The antibody fragment in this run covered a mostly helical surface on a protein from Arcobacter, annotated as cytochrome c oxidase subunit III, of which this sequence may be a single domain. The helix near the target's C-terminus formed the middle of the site and ended in a lysine-rich tail. Short helical stretches and loops lay around it, mixing aromatic side chains with charged ones.

The target sequence: MINNSFITDYEYGAMLYENPRGIGCNKCHDRGDKSVIIAKYKNKKNETKTLNSPAINNVPFEKFVDVLTTKRGSSNIMPSYFLTNDEIKSIYFYLKNLKK

The starting heavy chain (HC) and light chain (LC) variable domains: VH: EVQLQESGPSLVKPSQTLSLTCSVTGDSITRMVWSWIRKFPGNKLEYMGYIGRNGDAEYHPSLKSRISITRDTSKNQHYLQLSSVTTEDTATYYCANGVLQYWGEGTLVTVSA VL: DIVLTQSPATLSVTPGDSVSLSCRASQSISVVLHWYQQKSHESPRLLIKYADLLASGIPSRFSGSGSGTDFTLSINSVETEDFGMYFCQQDETDHYTFGGGTKLEIK

Co-folded model of the target and the binder:
């Protein structure tokens, strides 16, 4: 029941953001409109450091697509996804409505 | 379902301030970006600016010296003020969300002596 | 500001005809181009997002194409309810702009 007349484009994008046939974007980016601490670790100097996800609601469209379509297998933080261009556009549409 | 409705005077005199209200129902205005757009006689559309989720506004540079977009979250309303109007500001004014999918019905404002 | 130039200004057709409307940008906007319909006394209605993604509830006779600077809205077999104004809009930058519009009218 994807893209039916009873769901808005905003709601459809929100659903894909949480369920992109993989780890939900929200698990690391929350609502996507701010940097989020996703882990803490200690460096070689035994200093506590944080691993942060970036805000993604102001990323230019082409960079957004590049990140989601790049197959970098060894990128342990950002998983690979199998999203269509239309699905990527739908997620981006949702995120643009959350600007600032 | 999000719905928007513009309200305010339909006639404003030159040099006065045009003040319009957008009333939003179906969601909190703090959850989205909200925009103002106007349509001039002759079907020319102009994006005027927006108010963001944090309450900060951004404006088209051509209007920056005389436009203000504000909100009242307790009333779930946002507002357009345009100062020092001339007859060239005669237009139908719309409020919309940030991605311009939800639009109000529009309100015609005529600037005339 | 990015200028969007729509052509033709007016297009007169008979219901059942297929038509294409043009929008050209003064600089590349990738696919960040949207199409709206506005009928008399109505608010604009979003038709197409990001050049070719049909908005929810829009009939499949509408389609979009293009990237960079040249974009096309196509209507396959125009229906009587399709007459009105059509606008393109870009939000590649925070200074959103609209094209001048194409009037689709009955012949």
């Amino acid at each position: 029941m994807i893209n039916n007349s009873f769901i808005t484009d905003y709601e459809y994008g929100a659903m894909l953001y949480e369920n992109p046939r993989g780890i939900g974007c929200n698990k690391c980016h929350d609502r996507g409109d701010k940097s989020v601490i996703i882990a803490k670790y200690k460096n070689k100097k035994n200093e506590t450091k944080t691993l942060n996800s970036p805000a993604i609601n102001n990323v230019p469209f082409e960079k957004f697509v590049d990140v989601l379509t790049t197959k970098r297998g060894s990128s342990n933080i950002m998983p690979s996804y199998f999203l269509t261009n239309d699905e990527i556009k739908s997620i981006y549409f949702y995120l643009k409505n959350l600007k600032k | 379902e999000v719905q928007l409705q513009e309200s305010g005077p339909s006639l404003v005199k030159p040099s006065q301030t045009l003040s319009l209200t957008c009333s939003v129902t179906g969601d909190s205005i703090t959850r989205m970006v909200w925009s103002w757009i106007r349509k001039f006689p002759g079907n020319k559309l102009e994006y005027m600016g927006y108010i963001g989720r944090n309450g900060d506004a951004e404006y088209h540079p051509s209007l920056k010296s005389r436009i203000s977009i504000t909100r009242d979250t307790s009333k779930n309303q946002h507002y357009l003020q345009l100062s020092s109007v001339t007859t060239e500001d005669t237009a139908t004014y719309y409020c919309a969300n940030g991605v311009l999918q939800y639009w109000g019905e529009g309100t015609l404002v005529t600037v005339s002596a | 500001d990015i200028v969007l130039t729509q052509s033709p200004a007016t297009l007169s057709v008979t219901p059942g005809d297929s038509v294409s409307l043009s929008c050209r940008a003064s600089q590349s906007i990738s696919v960040v181009l949207h199409w709206y319909q506005q009928k008399s006394h109505e608010s604009p209605r979003l038709l197409i997002k990001y050049a070719d993604l049909l908005a929810s509830g829009i009939p499949s006779r509408f389609s979009g194409s293009g990237s960079g600077t040249d974009f096309t809205l196509s209507i396959n077999s125009v229906e009587t309810e399709d007459f009105g104004m059509y606008f393109c809009q870009q939000d590649e930058t925070d200074h959103y702009t609209f094209g001048g519009g194409t009037k689709l009218e009955i012949k």

Every structure and outcome here came from computation, so the effects are plausible predictions that no experiment has checked. Numbering runs sequentially along each chain, without a standard antibody scheme. Binder residues carry an HC or LC label, and unlabelled residues belong to the target. Each variant was built on the best design so far, called the parent, and compared with it.

The first variant, LC D91E in CDR-L3, was predicted to be tolerated, with no real gain or loss. LC Asp91 had used its backbone to hydrogen bond with Lys96. The glutamate, one carbon longer and equally charged, rested against that lysine instead. The exchange seemed an even one, and the starting design remained the parent.

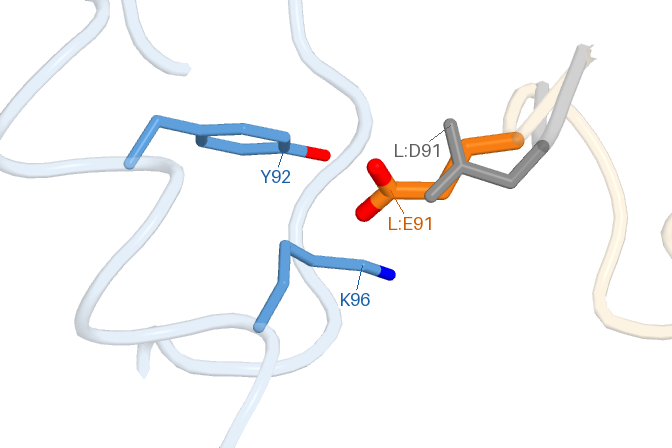
LC D91E beside Tyr92 and Lys96, with the old side chain in gray, the new one in orange and target residues in blue. Only one of the repeated predictions is pictured each time, with dashes for its possible hydrogen bonds; only those that persist from model to model count as bonds in the text.

HC G98A, in CDR-H3, scored about level with the parent. The backbone of HC Gly98 had hydrogen bonded to Asn97, whereas the alanine only grazed Lys96 and Asn97. Next door, HC Asn97 gained a hydrogen bond to the target's Asn97, which may have made up the difference. The glycine stayed.

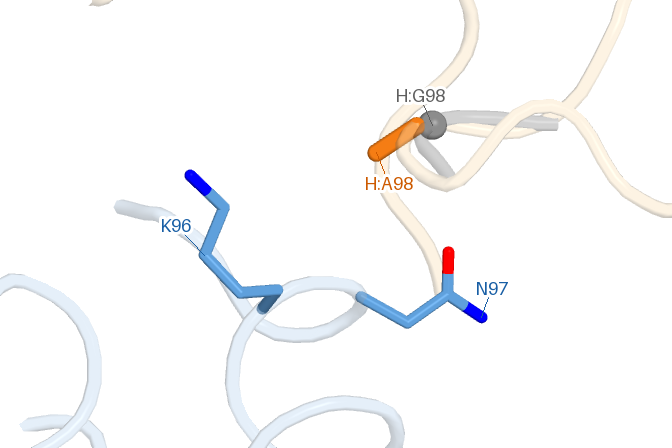
HC G98A near Lys96 and Asn97 of the target.

In CDR-L2, LC A55L was expected to hurt. The alanine had hardly reached Asp9, and the leucine pressed against it. Although LC Ser56 gained a hydrogen bond to Asp9, it lost its bond to the Ile7 backbone, and both HC Gln101 and LC Lys49 stopped packing against Asp9. A bulky hydrocarbon is a poor partner for a carboxylate, and this one probably crowded its neighbors as well. It was dropped.

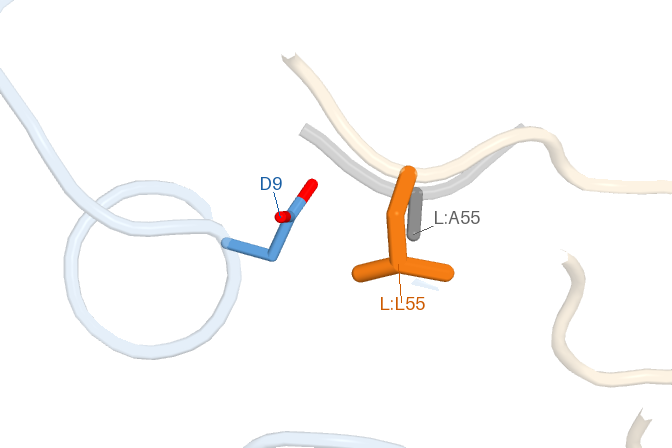
LC A55L next to the target's Asp9.

The next variant paired HC Q101E in CDR-H3 with LC A55S, and was computed to be favorable. The small serine offered Asp9 a hydrogen bond that alanine could not make. HC Gln101 had hydrogen bonded to Asp9 and lain against it and Phe93. The glutamate kept that packing, extended it to Thr8, and bonded to the backbone of Asp9 and Tyr10.

Placing one acid beside another normally carries a cost, but exposed backbone NH groups at the start of a helix suit a carboxylate well, which may have compensated. The benefit could not be divided between the mutations, and both went into the new parent.

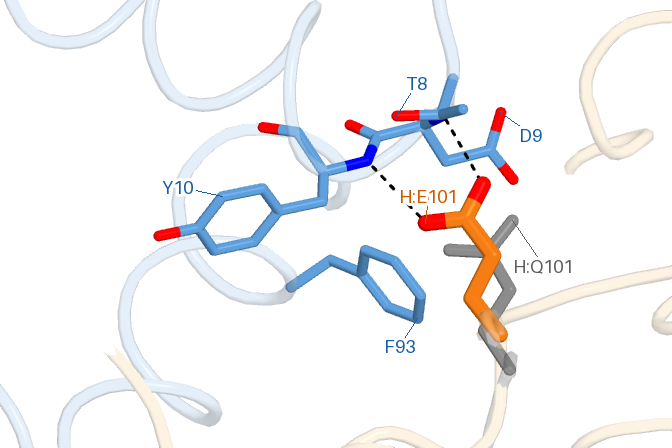
HC Q101E among Thr8, Asp9, Tyr10 and Phe93.

At the same positions, HC E101F with LC S55H scored far below the parent. No reliable binding arrangement emerged, so there were no new contacts to inspect. Phenylalanine could not have reproduced the glutamate's hydrogen bonds, and histidine needs much more room than serine. Either might have disrupted the fit around Asp9, and neither was kept.

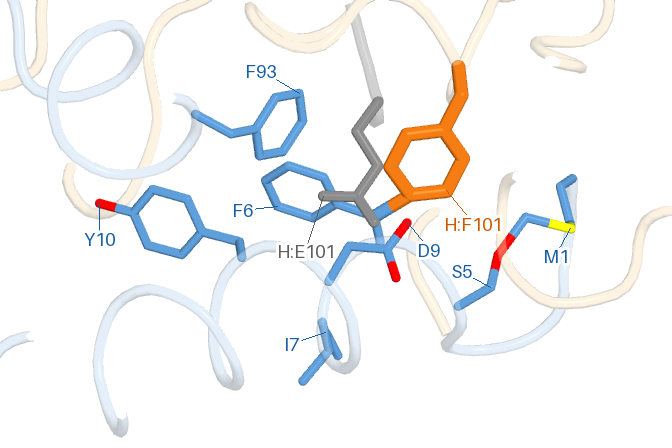
HC E101F with nearby target residues, including Ile7, Asp9, Tyr10 and Phe93.

Three heavy-chain mutations came together next, HC V33T, HC N54E and HC V99A, and the set was predicted to be advantageous. In CDR-H1, HC Val33 had touched Asn97 and Lys99 and shared a backbone-to-backbone hydrogen bond with Asn97. Threonine, similar in shape but carrying a hydroxyl, preserved that bond and added others to the backbone of Asn97 and Lys99. In CDR-H2, HC Glu54 lay against Lys100 just as the asparagine had.

In CDR-H3, HC Ala99 gave up the valine's packing with Lys96 and Asn97, but still touched Phe93 and kept its backbone bond to Asn97. Elsewhere, HC Asn97 bonded to the target's Asn97, HC Tyr50 met Lys99, and LC Ser56 met Thr8. Better hydrogen bonding at the end of the helix was a plausible explanation, though no mutation was tested alone. All three were carried forward.

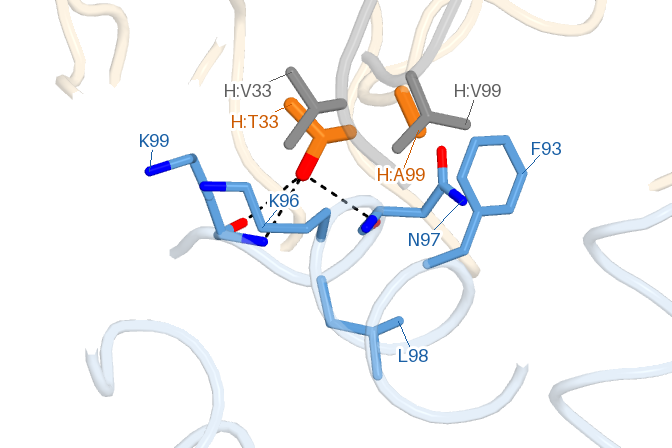
HC V33T and HC V99A along Phe93, Lys96, Asn97, Leu98 and Lys99.

HC G98N was computed to be neutral. The asparagine retained the glycine's backbone bond to Asn97 and added a hydrogen bond to the Lys96 backbone. HC Asn97 also packed against the target's Asn97, and LC Asp91 formed a salt bridge with Lys96. The contacts did not explain why these additions brought no gain, and the parent was unchanged.

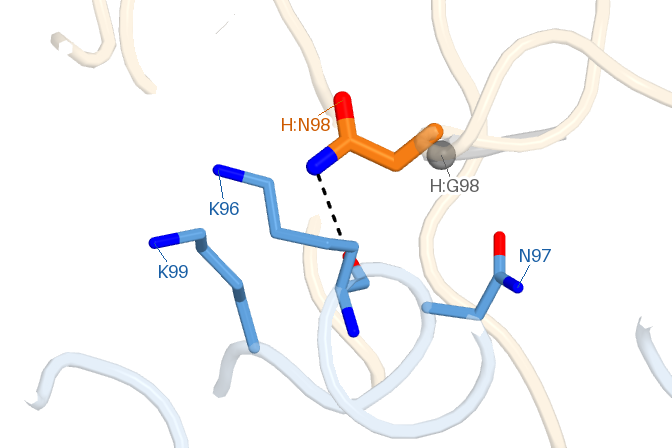
HC G98N beside the target's Lys96, Asn97 and Lys99.

Combining HC E54L with LC D52I was predicted to be severely damaging, and left the complex without a dependable pose. In the parent, HC Glu54 had lain against Lys100, while LC Asp52 in CDR-L2 had formed a salt bridge with Lys89 despite sitting near Asp86. Both mutations replaced an acid near a target lysine with a hydrophobic group. Lost charge complementarity was a reasonable guess at the cause, and the pair was discarded.

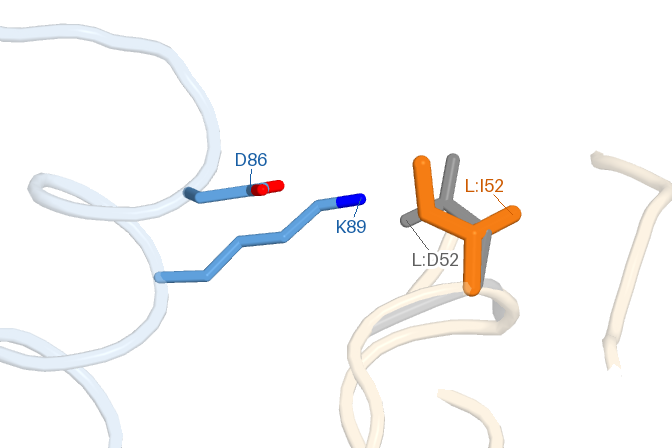
LC D52I near Asp86 and Lys89, with the variant laid onto the parent's pose.

LC E92R, a charge reversal in CDR-L3, was expected to hurt badly. The glutamate had made no consistent contact with the target, and the arginine gained a salt bridge with Glu62. Farther away, however, HC Thr33 lost its bond to the Lys99 backbone and LC Ser56 lost contact with Thr8. The new bridge may have shifted the binder, or the positive charge may have suited the lysine-rich site poorly. The contacts alone did not account for so large a drop, and the glutamate stayed.

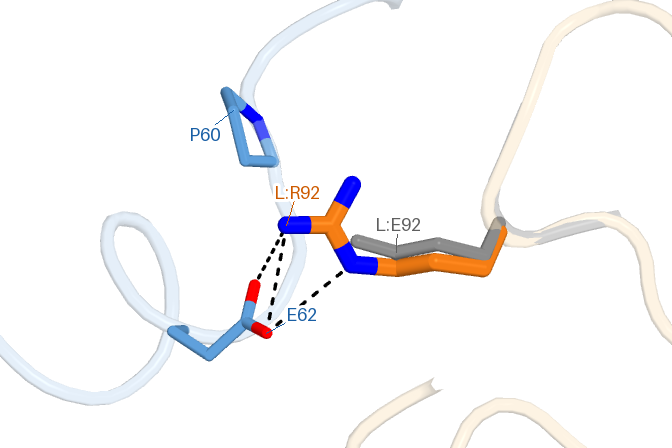
LC E92R near Pro60 and Glu62.

A variant carrying HC T33D, HC A99V and LC H95N scored below the parent. The aspartate made only glancing contact with Asn97, Leu98 and Lys99, losing the threonine's hydrogen bonds, and HC Asn97 lost its bond to the target too. HC Val99 regained packing with Lys96 and Asn97, while LC position 95 in CDR-L3 had no stable contact before or after. Suspicion fell on the aspartate, which cannot ordinarily donate a side-chain hydrogen bond to a backbone carbonyl, but its effect was not isolated. None was retained.

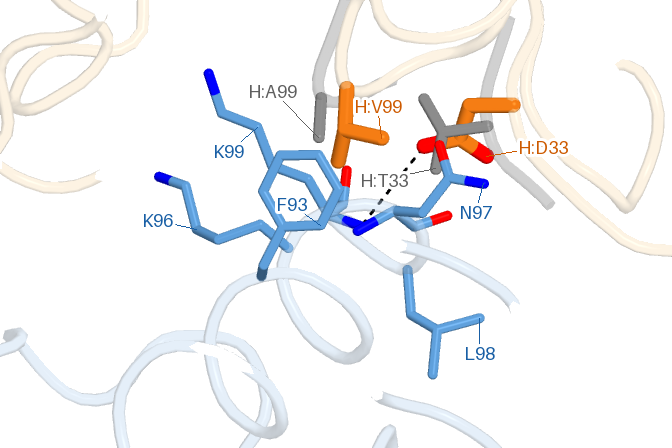
HC T33D and HC A99V beside Phe93, Lys96, Asn97, Leu98 and Lys99.

HC G52A in CDR-H2, together with HC G98P, was computed to be strongly unfavorable. The alanine rested against Lys100, which the glycine had only skimmed, and LC Tyr96 gained contact with Lys99. But the proline made no lasting target contact, and the hold on Asn97 weakened: HC Gly98's bond, HC Thr33's bonds and HC Met32's packing all disappeared. Since alanine and asparagine had been tolerated at HC position 98, proline's rigid ring and missing backbone NH were likelier problems than the loss of glycine itself. The parent stood.

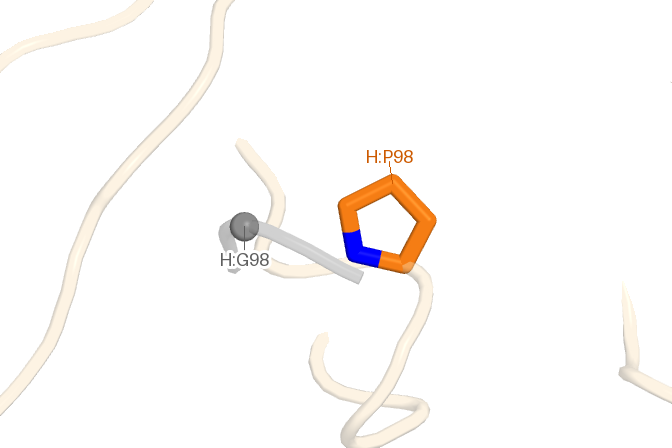
HC G98P, with the old binder laid onto the new pose and no target residue close enough to draw.

The combination of HC Y50K, HC R53Y and LC Y50I scored well below the parent, a large drop. In CDR-L2, LC Tyr50 had lain against Phe61, Lys89, Tyr92 and Phe93, with a backbone bond to Lys89. The smaller isoleucine kept only the packing with Lys89 and Phe93. In CDR-H2, HC Lys50 still touched Lys99, but HC Tyr53 gave up the arginine's salt bridge with Asp33 and backbone bond with Lys99, bonding to Tyr10 instead.

Despite some new packing elsewhere, HC Met32 and HC Thr33 also lost contacts with the end of the helix. With aromatic packing, charge pairing and backbone bonding all disturbed, no one mutation could be blamed, and all were dropped.

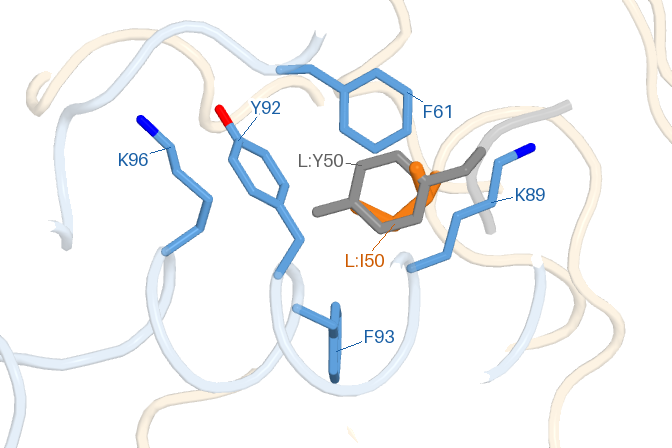
LC Y50I amid Phe61, Lys89, Tyr92, Phe93 and Lys96.

On its own, HC G52Y was expected to help. Where the glycine had scarcely met the target's tail, the tyrosine lay along Leu98, Lys99 and Lys100 and hydrogen bonded to Asp33. HC Asp56 gained a salt bridge with Lys100 and HC Ala99 touched Lys96, although HC Tyr50 lost its packing with Lys99. The ring apparently filled unused space against the leucine and the lysines' carbon chains, while its hydroxyl found a polar partner. This variant became the parent.

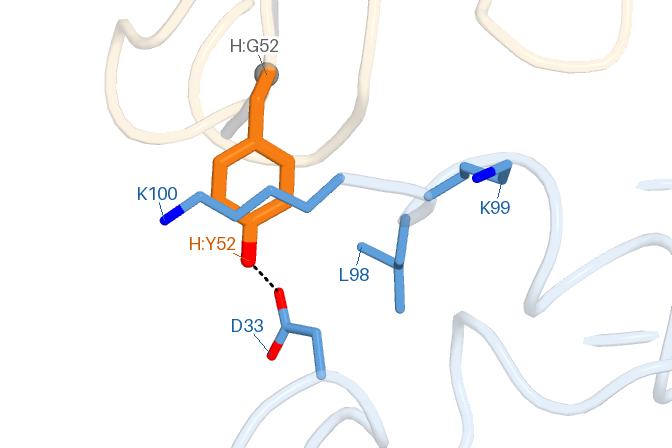
HC G52Y with Asp33, Leu98, Lys99 and Lys100.

LC V32W with LC Y50E was predicted to be highly damaging. The complex had no trustworthy pose, so only the old contacts offered clues. LC Val32 in CDR-L1 had touched Phe61, part of the same aromatic patch that LC Tyr50 covered. Tryptophan may have been too large there, and glutamate would have put a charge against hydrophobic rings. Both were left behind.

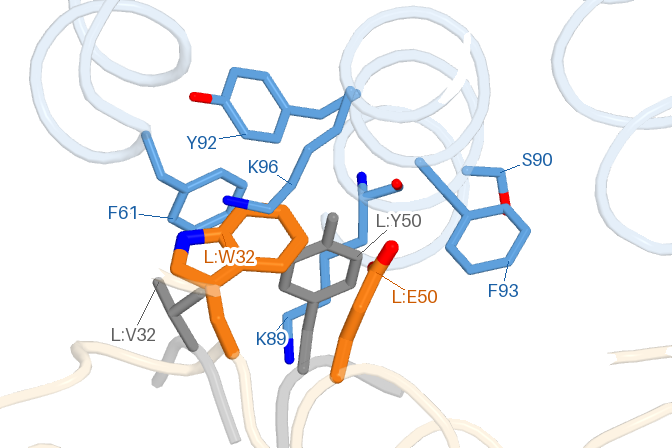
LC Y50E and LC V32W near Phe61, Lys89, Tyr92 and Phe93.

Another variant joined HC R31P, HC Y50L and LC D94P, and scored far below the parent. Its placement on the target was again uncertain. The CDR-H1 mutation removed a like-charge pairing between HC Arg31 and the target's Arg31. However, leucine could not reproduce HC Tyr50's hydrogen bond to the Lys100 backbone, and the CDR-L3 mutation removed LC Asp94's salt bridge with Lys99. The prolines might also have distorted their loops. The parent was retained.

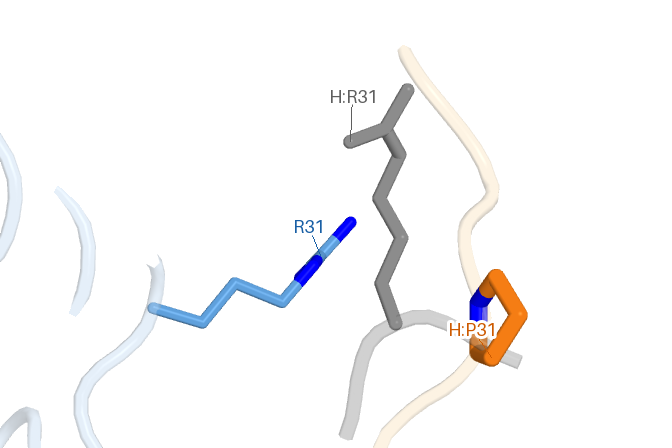
HC R31P near the target's Arg31, with the variant laid onto the parent's pose.

The best design overall therefore carried HC V33T, HC G52Y, HC N54E, HC V99A, HC Q101E and LC A55S. It scored far above the starting design, with a confidently predicted interface in which HC Glu54 formed a salt bridge with Lys34.

Its sequence: VH: EVQLQESGPSLVKPSQTLSLTCSVTGDSITRMTWSWIRKFPGNKLEYMGYIYREGDAEYHPSLKSRISITRDTSKNQHYLQLSSVTTEDTATYYCANGALEYWGEGTLVTVSA VL: DIVLTQSPATLSVTPGDSVSLSCRASQSISVVLHWYQQKSHESPRLLIKYADLLSSGIPSRFSGSGSGTDFTLSINSVETEDFGMYFCQQDETDHYTFGGGTKLEIK

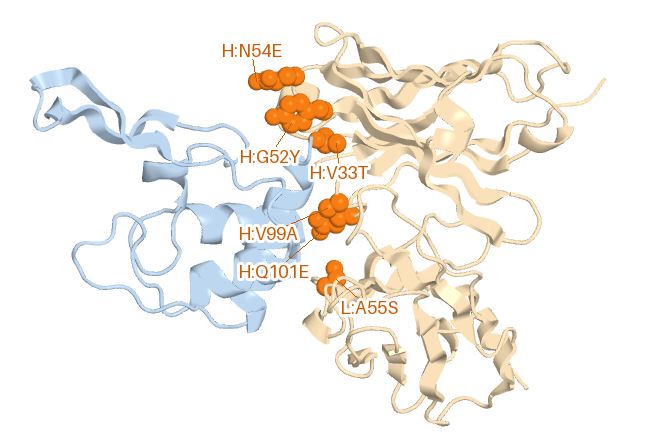
The whole final complex, with the target in pale blue, the binder in pale orange and side chains that differ from the start as orange spheres.

Taken together, the predictions favored a binder that covered the aromatic patch of Phe61, Tyr92 and Phe93 and made well-matched polar contacts around it. LC Tyr50 and compact LC Val32 served that patch. Around Asp9, the preferred pairing was a small hydroxyl side chain at LC position 55 and a backbone-binding glutamate at HC position 101. At the end of the helix, the best design held Asn97 with HC Thr33 and the backbones of HC Gly98 and HC Ala99. The clearest single gain came from an aromatic ring with a polar tip at HC position 52, spanning the tail and Asp33.

The predictions also favored keeping complementary charges: LC Asp52, LC Asp94, HC Glu54 and HC Asp56 facing target lysines, and HC Arg53 facing Asp33. They argued against bulk beside Asp9 and against arginine at LC position 92. More tentatively, because these mutations came in combinations, they disfavored prolines in the contact loops, aspartate at HC position 33, hydrophobic replacements for the acids, and loss of LC Tyr50. Extra contacts did not guarantee a better prediction, especially when they cost the binder its hydrogen bonds to the target's backbone.